User: One glutamate, in a loop just past a helix, stands out on this AsnC family transcriptional regulator from Roseobacteraceae. How does the starting antibody Fv meet it?

Target: MSTPVFIQLRCKPGTTYKVAEEIIQREIHSELYSTSGEYDLLMKLYIPEGEDIGKFVNGHLLDIPNIDRSLTTLTFKAF

Starting Fv: VH: QVQLVQSGAEVRKPGASVKVSCKASGDTFSERRTSWVRQAPGQGLEWMGGILLSLGRINYAQAFQGRVTITANESTSTAYMELSSLRSEDTAIYYCARSKKNKLIIPYWGAGTLVTVSS VL: DIQMTQSPSTLSASIGDRVTITCRASEGVLSLLAWYQQKPGKAPKLLIYKASDLQSGAPSRFSGSGSGTDFTLTISSLQPDDFATYYCQQYFSKLPTFGGGTKLEIK

Predicted structure:
């Protein structure tokens, strides 16, 4: 069983909900939150078995307009 | 274009099960969500559940949880919906519908499969 | 589950009328709301998605508006082909749901 990947997204001003709508329709997230601070969205997801993490994440994010910056955090062990 | 061909009409007695098939053509099967929607005579549309193979996701409406099973066979591009413990209220037209890639809207619909539950 | 409430359930109108149908979600769905048209014996047909975007091939007399919880479908000048039942559907949640439908009849 894989551990989750967390992605923080910074969106262009006024577009956070449009970015959220694109993520929701792709169904790639297990959880998605709007957040305060430097980033606008926090997404939790699990990479499908057999998929390359970088290819999967980039393959979806590159197609979503209005993302200015992303920060991907891999996890190794849940406690 | 995406085409959806559903299996033929079914008649069942109360307490039985029915399995309806939906064969898709014209695009990548595993990357599009297949949904099942039913409509009883004279009534509205009721979403039952859906499957997206590329992400291993299966979701069921609360009203059908425990009675509906949705499966798919990628090699034949066919989705299935099985409804168990049938009641007369399950008499309806059962539609399959498919989304566009990376979208949840359902522009592509099958012609429907009539399932009649009667003693 | 997100409940979708449509009103009115039945609407009588004449050709040429401006018609408005409403849909309310029990919780916010952003703009992830679709409208479908269904004629007797036929599968539903997608008209509007993202609350206001017209589906390819749908007549321009159809328009949608709203976001969050309150949505409307408007037909600017009713044509004979528009007498049908209309359903809204939210696709925000992993358990999408339909409204109860609005039957549009000839007055």
């Amino acid at each position: 069983m894989s551990t989750p990947v967390f992605i923080q997204l910074r969106c262009k001003p006024g577009t956070t909900y449009k970015v959220a709508e694109e993520i929701i329709q792709r169904e790639i997230h297990s959880e998605l939150y709007s957040t305060s601070g430097e980033y606008d969205l926090l997404m939790k997801l699990y990479i499908p078995e057999g998929e390359d993490i970088g290819k999967f994440v980039n393959g979806h994010l590159l197609d979503i307009p209005n993302i200015d910056r992303s920060l991907t955090t891999l996890t190794f062990k849940a406690f | 274009q995406v085409q959806l061909v559903q299996s033929g009409a079914e008649v069942r007695k109360p307490g039985a099960s029915v399995k309806v098939s939906c064969k898709a053509s014209g695009d990548t099967f595993s990357e599009r969500r297949t949904s099942w929607v039913r409509q009883a005579p004279g009534q509205g549309l009721e979403w039952m559940g859906g499957i997206l193979l590329s992400l291993g996701r299966i979701n069921y409406a609360q009203a059908f949880q425990g009675r509906v099973t949705i499966t798919a066979n990628e090699s034949t591009s066919t989705a299935y919906m099985e409804l168990s413990s049938l009641r007369s209220e399950d008499t309806a037209i059962y539609y399959c519908a498919r989304s566009k890639k990376n979208k949840l809207i359902i522009p592509y619909w099958g012609a429907g499969t009539l399932v009649t539950v009667s003693s | 589950d997100i409940q979708m409430t449509q009103s009115p359930s039945t609407l009588s109108a004449s050709i040429g009328d401006r018609v408005t149908i409403t849909c309310r979600a029990s919780e916010g769905v952003l703009s992830l709301l679709a409208w479908y048209q269904q004629k007797p014996g036929k599968a539903p047909k997608l008209l509007i998605y993202k609350a206001s975007d017209l589906q390819s091939g749908a007549p321009s007399r159809f328009s949608g508006s709203g976001s969050g919880t309150d949505f409307t479908l408007t037909i600017s000048s009713l044509q004979p082909d528009d007498f049908a039942t209309y359903y809204c559907q939210q696709y925000f949640s992993k358990l999408p749901t339909f409204g109860g439908g609005t039957k549009l009849e000839i007055k």

Model: That is target E27, numbering each chain sequentially, and heavy-chain L52, L55, R57 and L104 surround it. The light chain lies along the preceding helix, against target Y17, E21, I24 and Q25. All structures and outcomes here are computed by a prediction model, so real binding may differ.

User: What happens with heavy-chain S54G, L55P and L104Y?

Model: This variant ranks far worse than the start, which remains the current lead. In CDR-H2, P55 gives up leucine's packing against target E27, I28 and F56, and G54 loses a faint touch on P48. Y104 in CDR-H3 adds contact with target I24 and a hydrogen bond to E27, apparently too little to compensate.

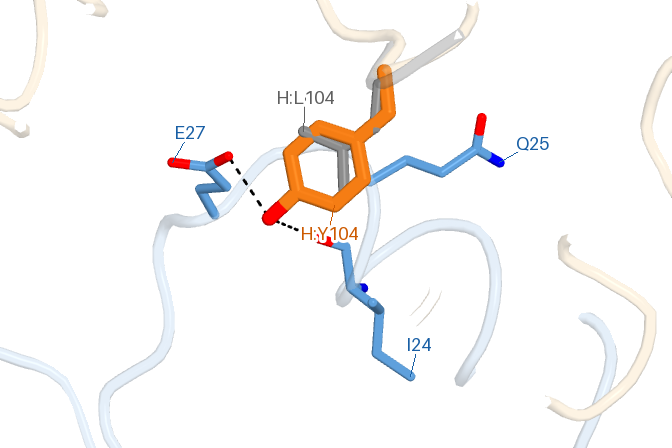
Heavy-chain L104Y beside target I24, Q25 and E27, with the old side chain gray, the new one orange and target residues blue. Here and below, any dashes link polar atoms that lie close in one sampled model; the discussion ignores those that don't recur across predictions.

User: And heavy-chain N102Y with I105D, both in CDR-H3?

Model: The pair ranks better and becomes the current lead. Y102 rests against target R26, as asparagine does, and D105 grazes Q25, where isoleucine has no lasting contact. Light-chain K94 gains a hydrogen bond to the backbone of target S30, while heavy-chain K103 loses its salt bridge to E22. These small shifts do not clearly explain the gain.

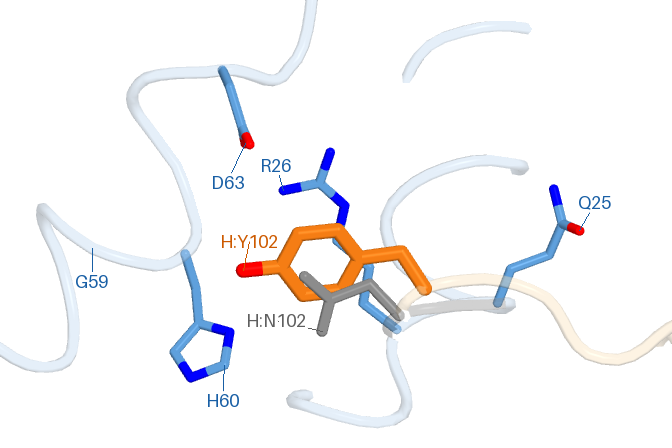
Heavy-chain N102Y near target Q25, R26 and H60.

User: How about heavy-chain R57I and light-chain P96L?

Model: They are predicted to be harmless but bring no gain, so the lead stays. I57 still leans on target E27 but cannot make arginine's hydrogen bonds to the E27 and H29 backbone. Light-chain K94 switches from the backbone of target S30 to that of H29, perhaps compensating. Light-chain position 96 has no stable target contact either way.

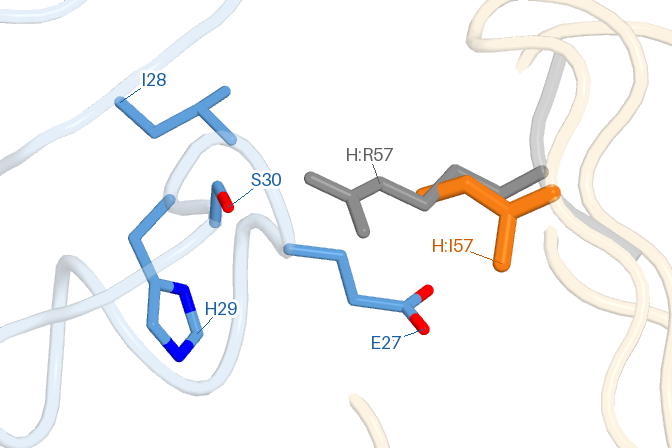
Heavy-chain R57I by the target loop from E27 to S30.

User: What do light-chain L30K and F92L do?

Model: Together they are predicted to be very harmful. In the current lead, L30 in CDR-L1 covers target Y17 and E21, and F92 in CDR-L3 meets I24. The variant has no reliable placement, so its contacts are unknown. Adding charge and removing a ring may weaken this largely nonpolar packing.

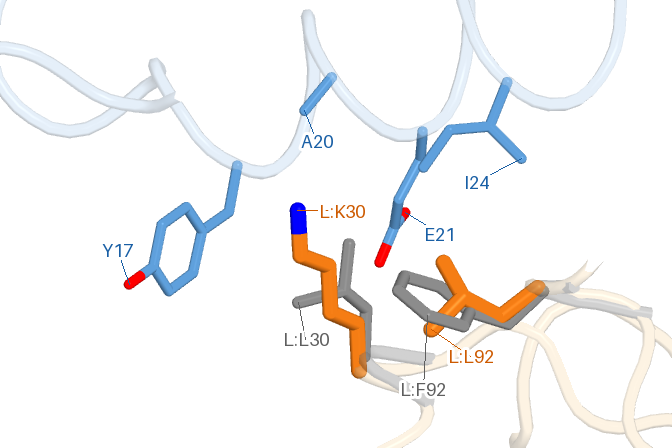
Light-chain L30K and F92L laid onto the earlier design's pose, near target Y17, E21 and I24.

User: Suppose we combine heavy-chain L52I and Y102T with light-chain L30I?

Model: That ranks far worse. Heavy-chain I52 and T102 keep their contacts with target E27 and R26, but light-chain I30 holds only E21 and lets go of Y17. Isoleucine branches nearer the backbone than leucine, which may spoil the fit. The salt bridge to target E22 also passes from light-chain K50 to heavy-chain K103.

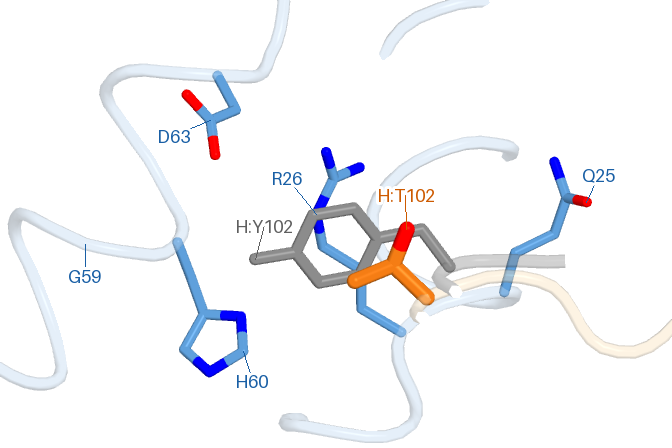
Heavy-chain Y102T near target Q25, R26 and H60.

User: What about heavy-chain Y102N with I106M?

Model: The ranking hardly moves, and the lead is unchanged. N102 still meets target R26, position 106 stays off the interface, and heavy-chain K103 regains its bridge to E22. Since this variant keeps heavy-chain D105, the earlier gain seems not to require the tyrosine.

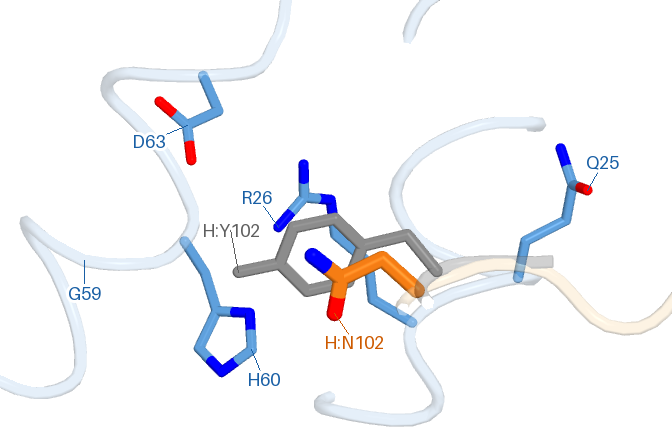
Heavy-chain Y102N beside target Q25, R26 and H60.

User: And heavy-chain L104Y with light-chain L32F?

Model: This combination is predicted to be very harmful. Heavy-chain L104 lies against target Q25 and E27, and light-chain L32 against E21, I24 and Q25. With both enlarged, the model cannot place the Fv with confidence. Two rings may crowd the space around target Q25.

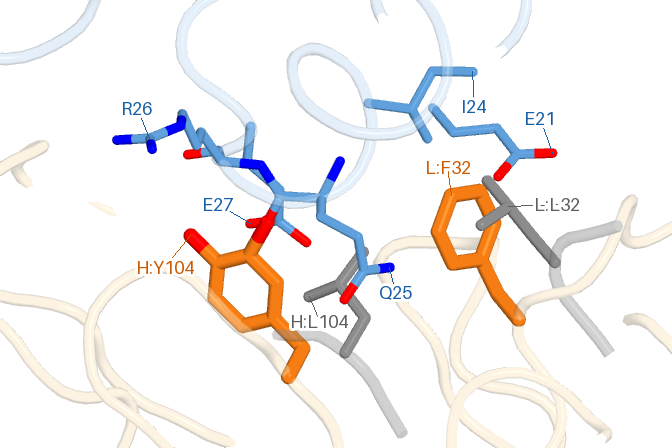
Light-chain L32F and heavy-chain L104Y around target E21, I24, Q25 and E27.

User: How does heavy-chain R33Y fare with light-chain L30E and L32K?

Model: It ranks far worse, with no trustworthy binding pose. In the current lead, heavy-chain R33 in CDR-H1 forms a salt bridge with target E27, which tyrosine cannot do. Both light-chain leucines on the helix become charged too, and light-chain E30 could repel target E21. Any of these might contribute.

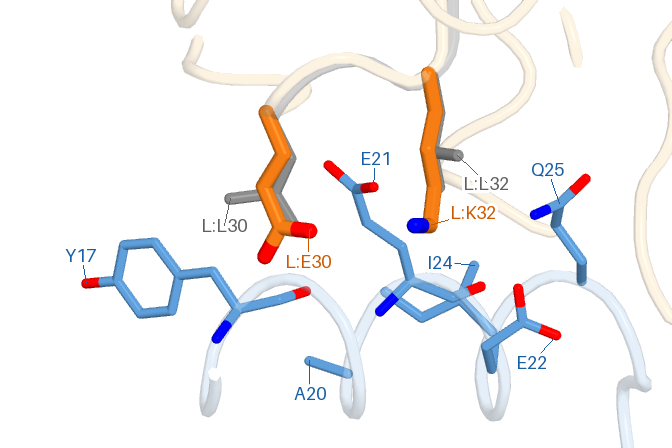
Light-chain L32K and L30E laid onto the earlier design's pose, near target Y17, E21, I24 and Q25.

User: What comes of heavy-chain R33H and L55I with light-chain Y91F?

Model: These replacements are predicted to be harmless, leaving the lead in place. Heavy-chain H33 trades the salt bridge for a hydrogen bond and packing with target E27, and heavy-chain I55 keeps E27, I28 and F56. Light-chain F91 still sits against target Q25, suggesting that the tyrosine hydroxyl is dispensable.

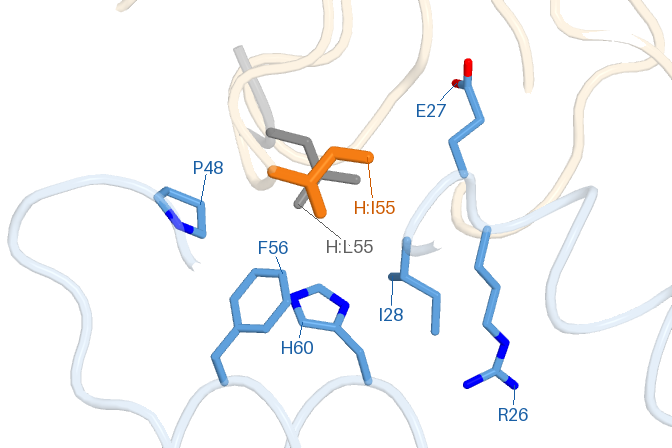
Heavy-chain L55I against target E27, I28 and F56.

User: And heavy-chain L55R with light-chain L30F?

Model: The result ranks far worse. Light-chain F30 retains target Y17 and E21. Heavy-chain R55 gains hydrogen bonds to target H60 and the R26 backbone but abandons I28 and F56. Polar bonds seem a poor substitute for covering that hydrophobic pair, though the bulkier phenylalanine could also matter.

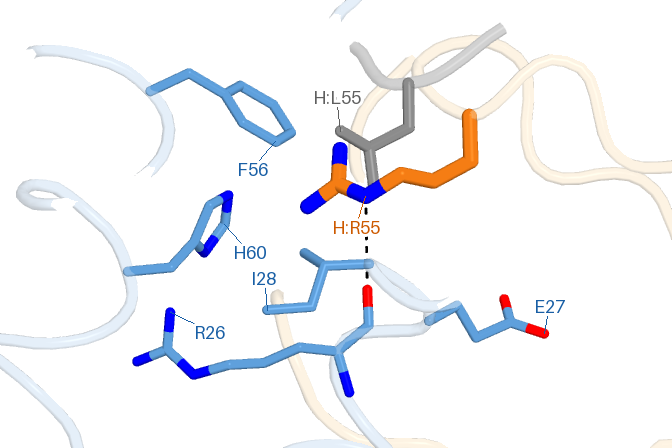
Heavy-chain L55R among target R26, E27, I28, F56 and H60.

User: What about heavy-chain S30N with light-chain K94R and L95P?

Model: The variant ranks about level and is not carried forward. Light-chain R94 forms a salt bridge with target E27 in place of lysine's bond to the backbone of target S30. The other two positions make no consistent target contact. The new charge pair brings no net gain in this combination.

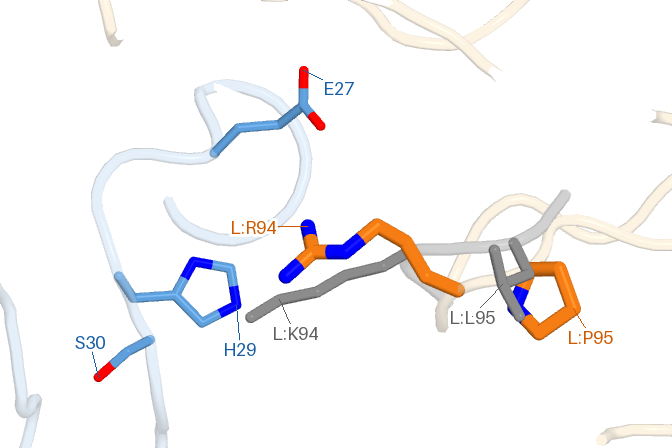
Light-chain K94R and L95P near target E27, H29 and S30.

User: How do heavy-chain R57N and Y102G compare?

Model: They are predicted to be harmless, and the lead holds. N57 keeps the hydrogen bond to the target E27 backbone, while light-chain K94 takes over the one to H29. Heavy-chain G102 only brushes target Q25 and R26, so a large side chain appears optional there.

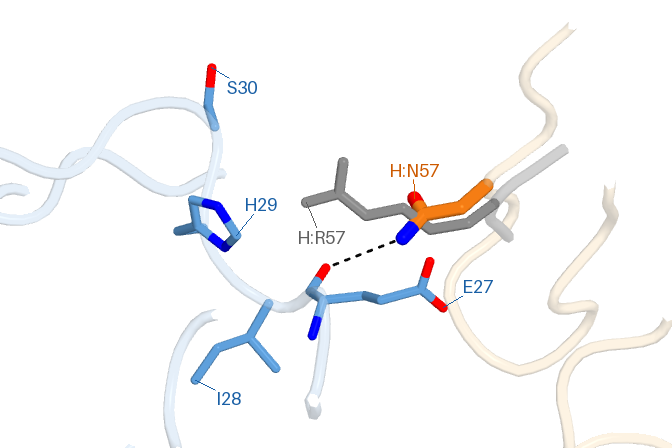
Heavy-chain R57N alongside target E27, I28, H29 and S30.

User: And light-chain F92Y, K94R and P96F?

Model: This trio is predicted to be helpful and becomes the current lead. Y92 stays on target I24, and F96 has no regular target contact. R94, whose guanidinium can serve several partners, bridges to target E27 and hydrogen-bonds to both backbone and side chain of H29.

Heavy-chain L104 adds a backbone hydrogen bond to target Q25 and heavy-chain Y102 reaches H60, while light-chain K50 loses E22. Light-chain K94R brings no gain in its earlier combination, so its neighbors may help position it, but no replacement earns the credit alone.

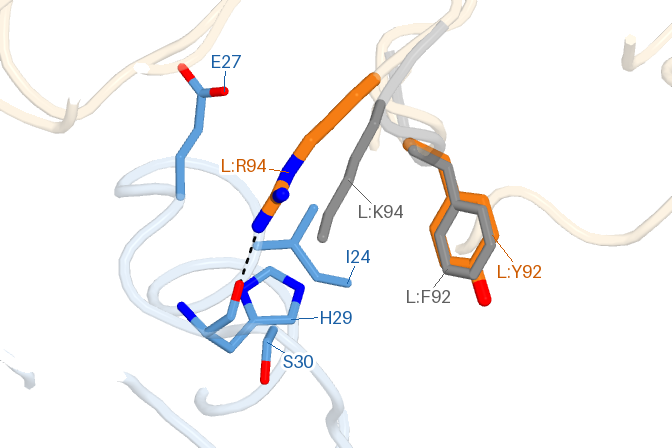
Light-chain K94R and F92Y near target I24, E27 and H29.

User: What happens with heavy-chain R33I and Y102F plus light-chain L30I?

Model: They rank far worse than the new lead. Heavy-chain F102 preserves the contacts with target R26 and H60, but I33 scarcely reaches E27, and light-chain I30 again misses Y17. Heavy-chain L52 and light-chain R94 also lose their packing and salt bridge with target E27, respectively, so the network around that glutamate seems to loosen.

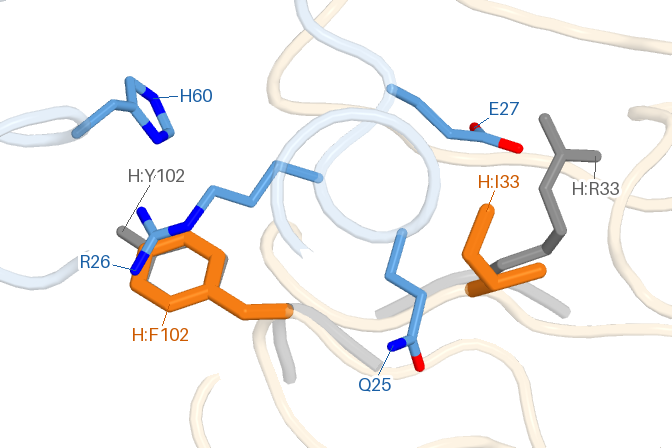
Heavy-chain Y102F and R33I near target R26, E27 and H60.

User: And heavy-chain K103H and L104H with light-chain R94H?

Model: This set is predicted to be very harmful. Histidine is mostly uncharged, and heavy-chain H103 and light-chain H94 turn salt bridges with target E22 and E27 into hydrogen bonds. Light-chain H94 also drops target H29. Heavy-chain H104 adds hydrogen bonds to target Q25 and E27, and other residues form new salt bridges, but heavy-chain L55 slips off I28 and F56, which may outweigh those gains.

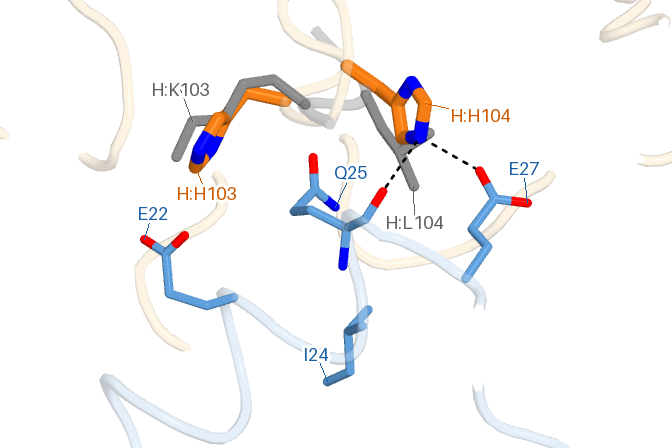
Heavy-chain L104H and K103H beside target E22, Q25 and E27.

User: Which design ranks best overall?

Model: The one carrying heavy-chain N102Y and I105D with light-chain F92Y, K94R and P96F. It ranks far better than the start, and its interface is predicted with confidence.

Its sequence: VH: QVQLVQSGAEVRKPGASVKVSCKASGDTFSERRTSWVRQAPGQGLEWMGGILLSLGRINYAQAFQGRVTITANESTSTAYMELSSLRSEDTAIYYCARSKKYKLDIPYWGAGTLVTVSS VL: DIQMTQSPSTLSASIGDRVTITCRASEGVLSLLAWYQQKPGKAPKLLIYKASDLQSGAPSRFSGSGSGTDFTLTISSLQPDDFATYYCQQYYSRLFTFGGGTKLEIK

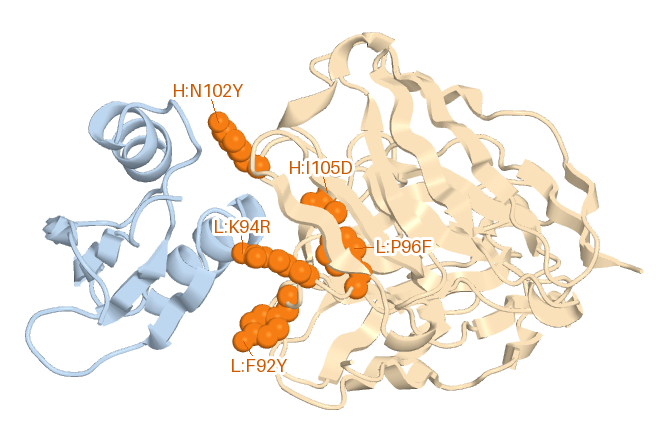
The whole final complex, with the target pale blue, the binder pale orange and side chains that differ from the start as orange spheres.

User: So what does this target want from a binder?

Model: The predictions favor positive or hydrogen-bonding partners for target E27: arginine or histidine at heavy-chain 33, and in the best design arginine at light-chain 94, which also holds H29. Heavy-chain K103 pairs with target E22, though bridges there come and go.

Around these, they favor hydrophobic packing. That means leucine or isoleucine at heavy-chain 55 for target I28 and F56, leucines at light-chain 30 and 32 and heavy-chain 104 along the helix, and aromatic rings at light-chain 91 and 92 for target Q25 and I24. Heavy-chain 57 and 102 are more tolerant.

They disfavor putting charges or rings in place of those leucines, or uncovering target Y17, I28 or F56, even in exchange for extra hydrogen bonds. Every variant combines replacements, so these preferences are inferred from patterns across them.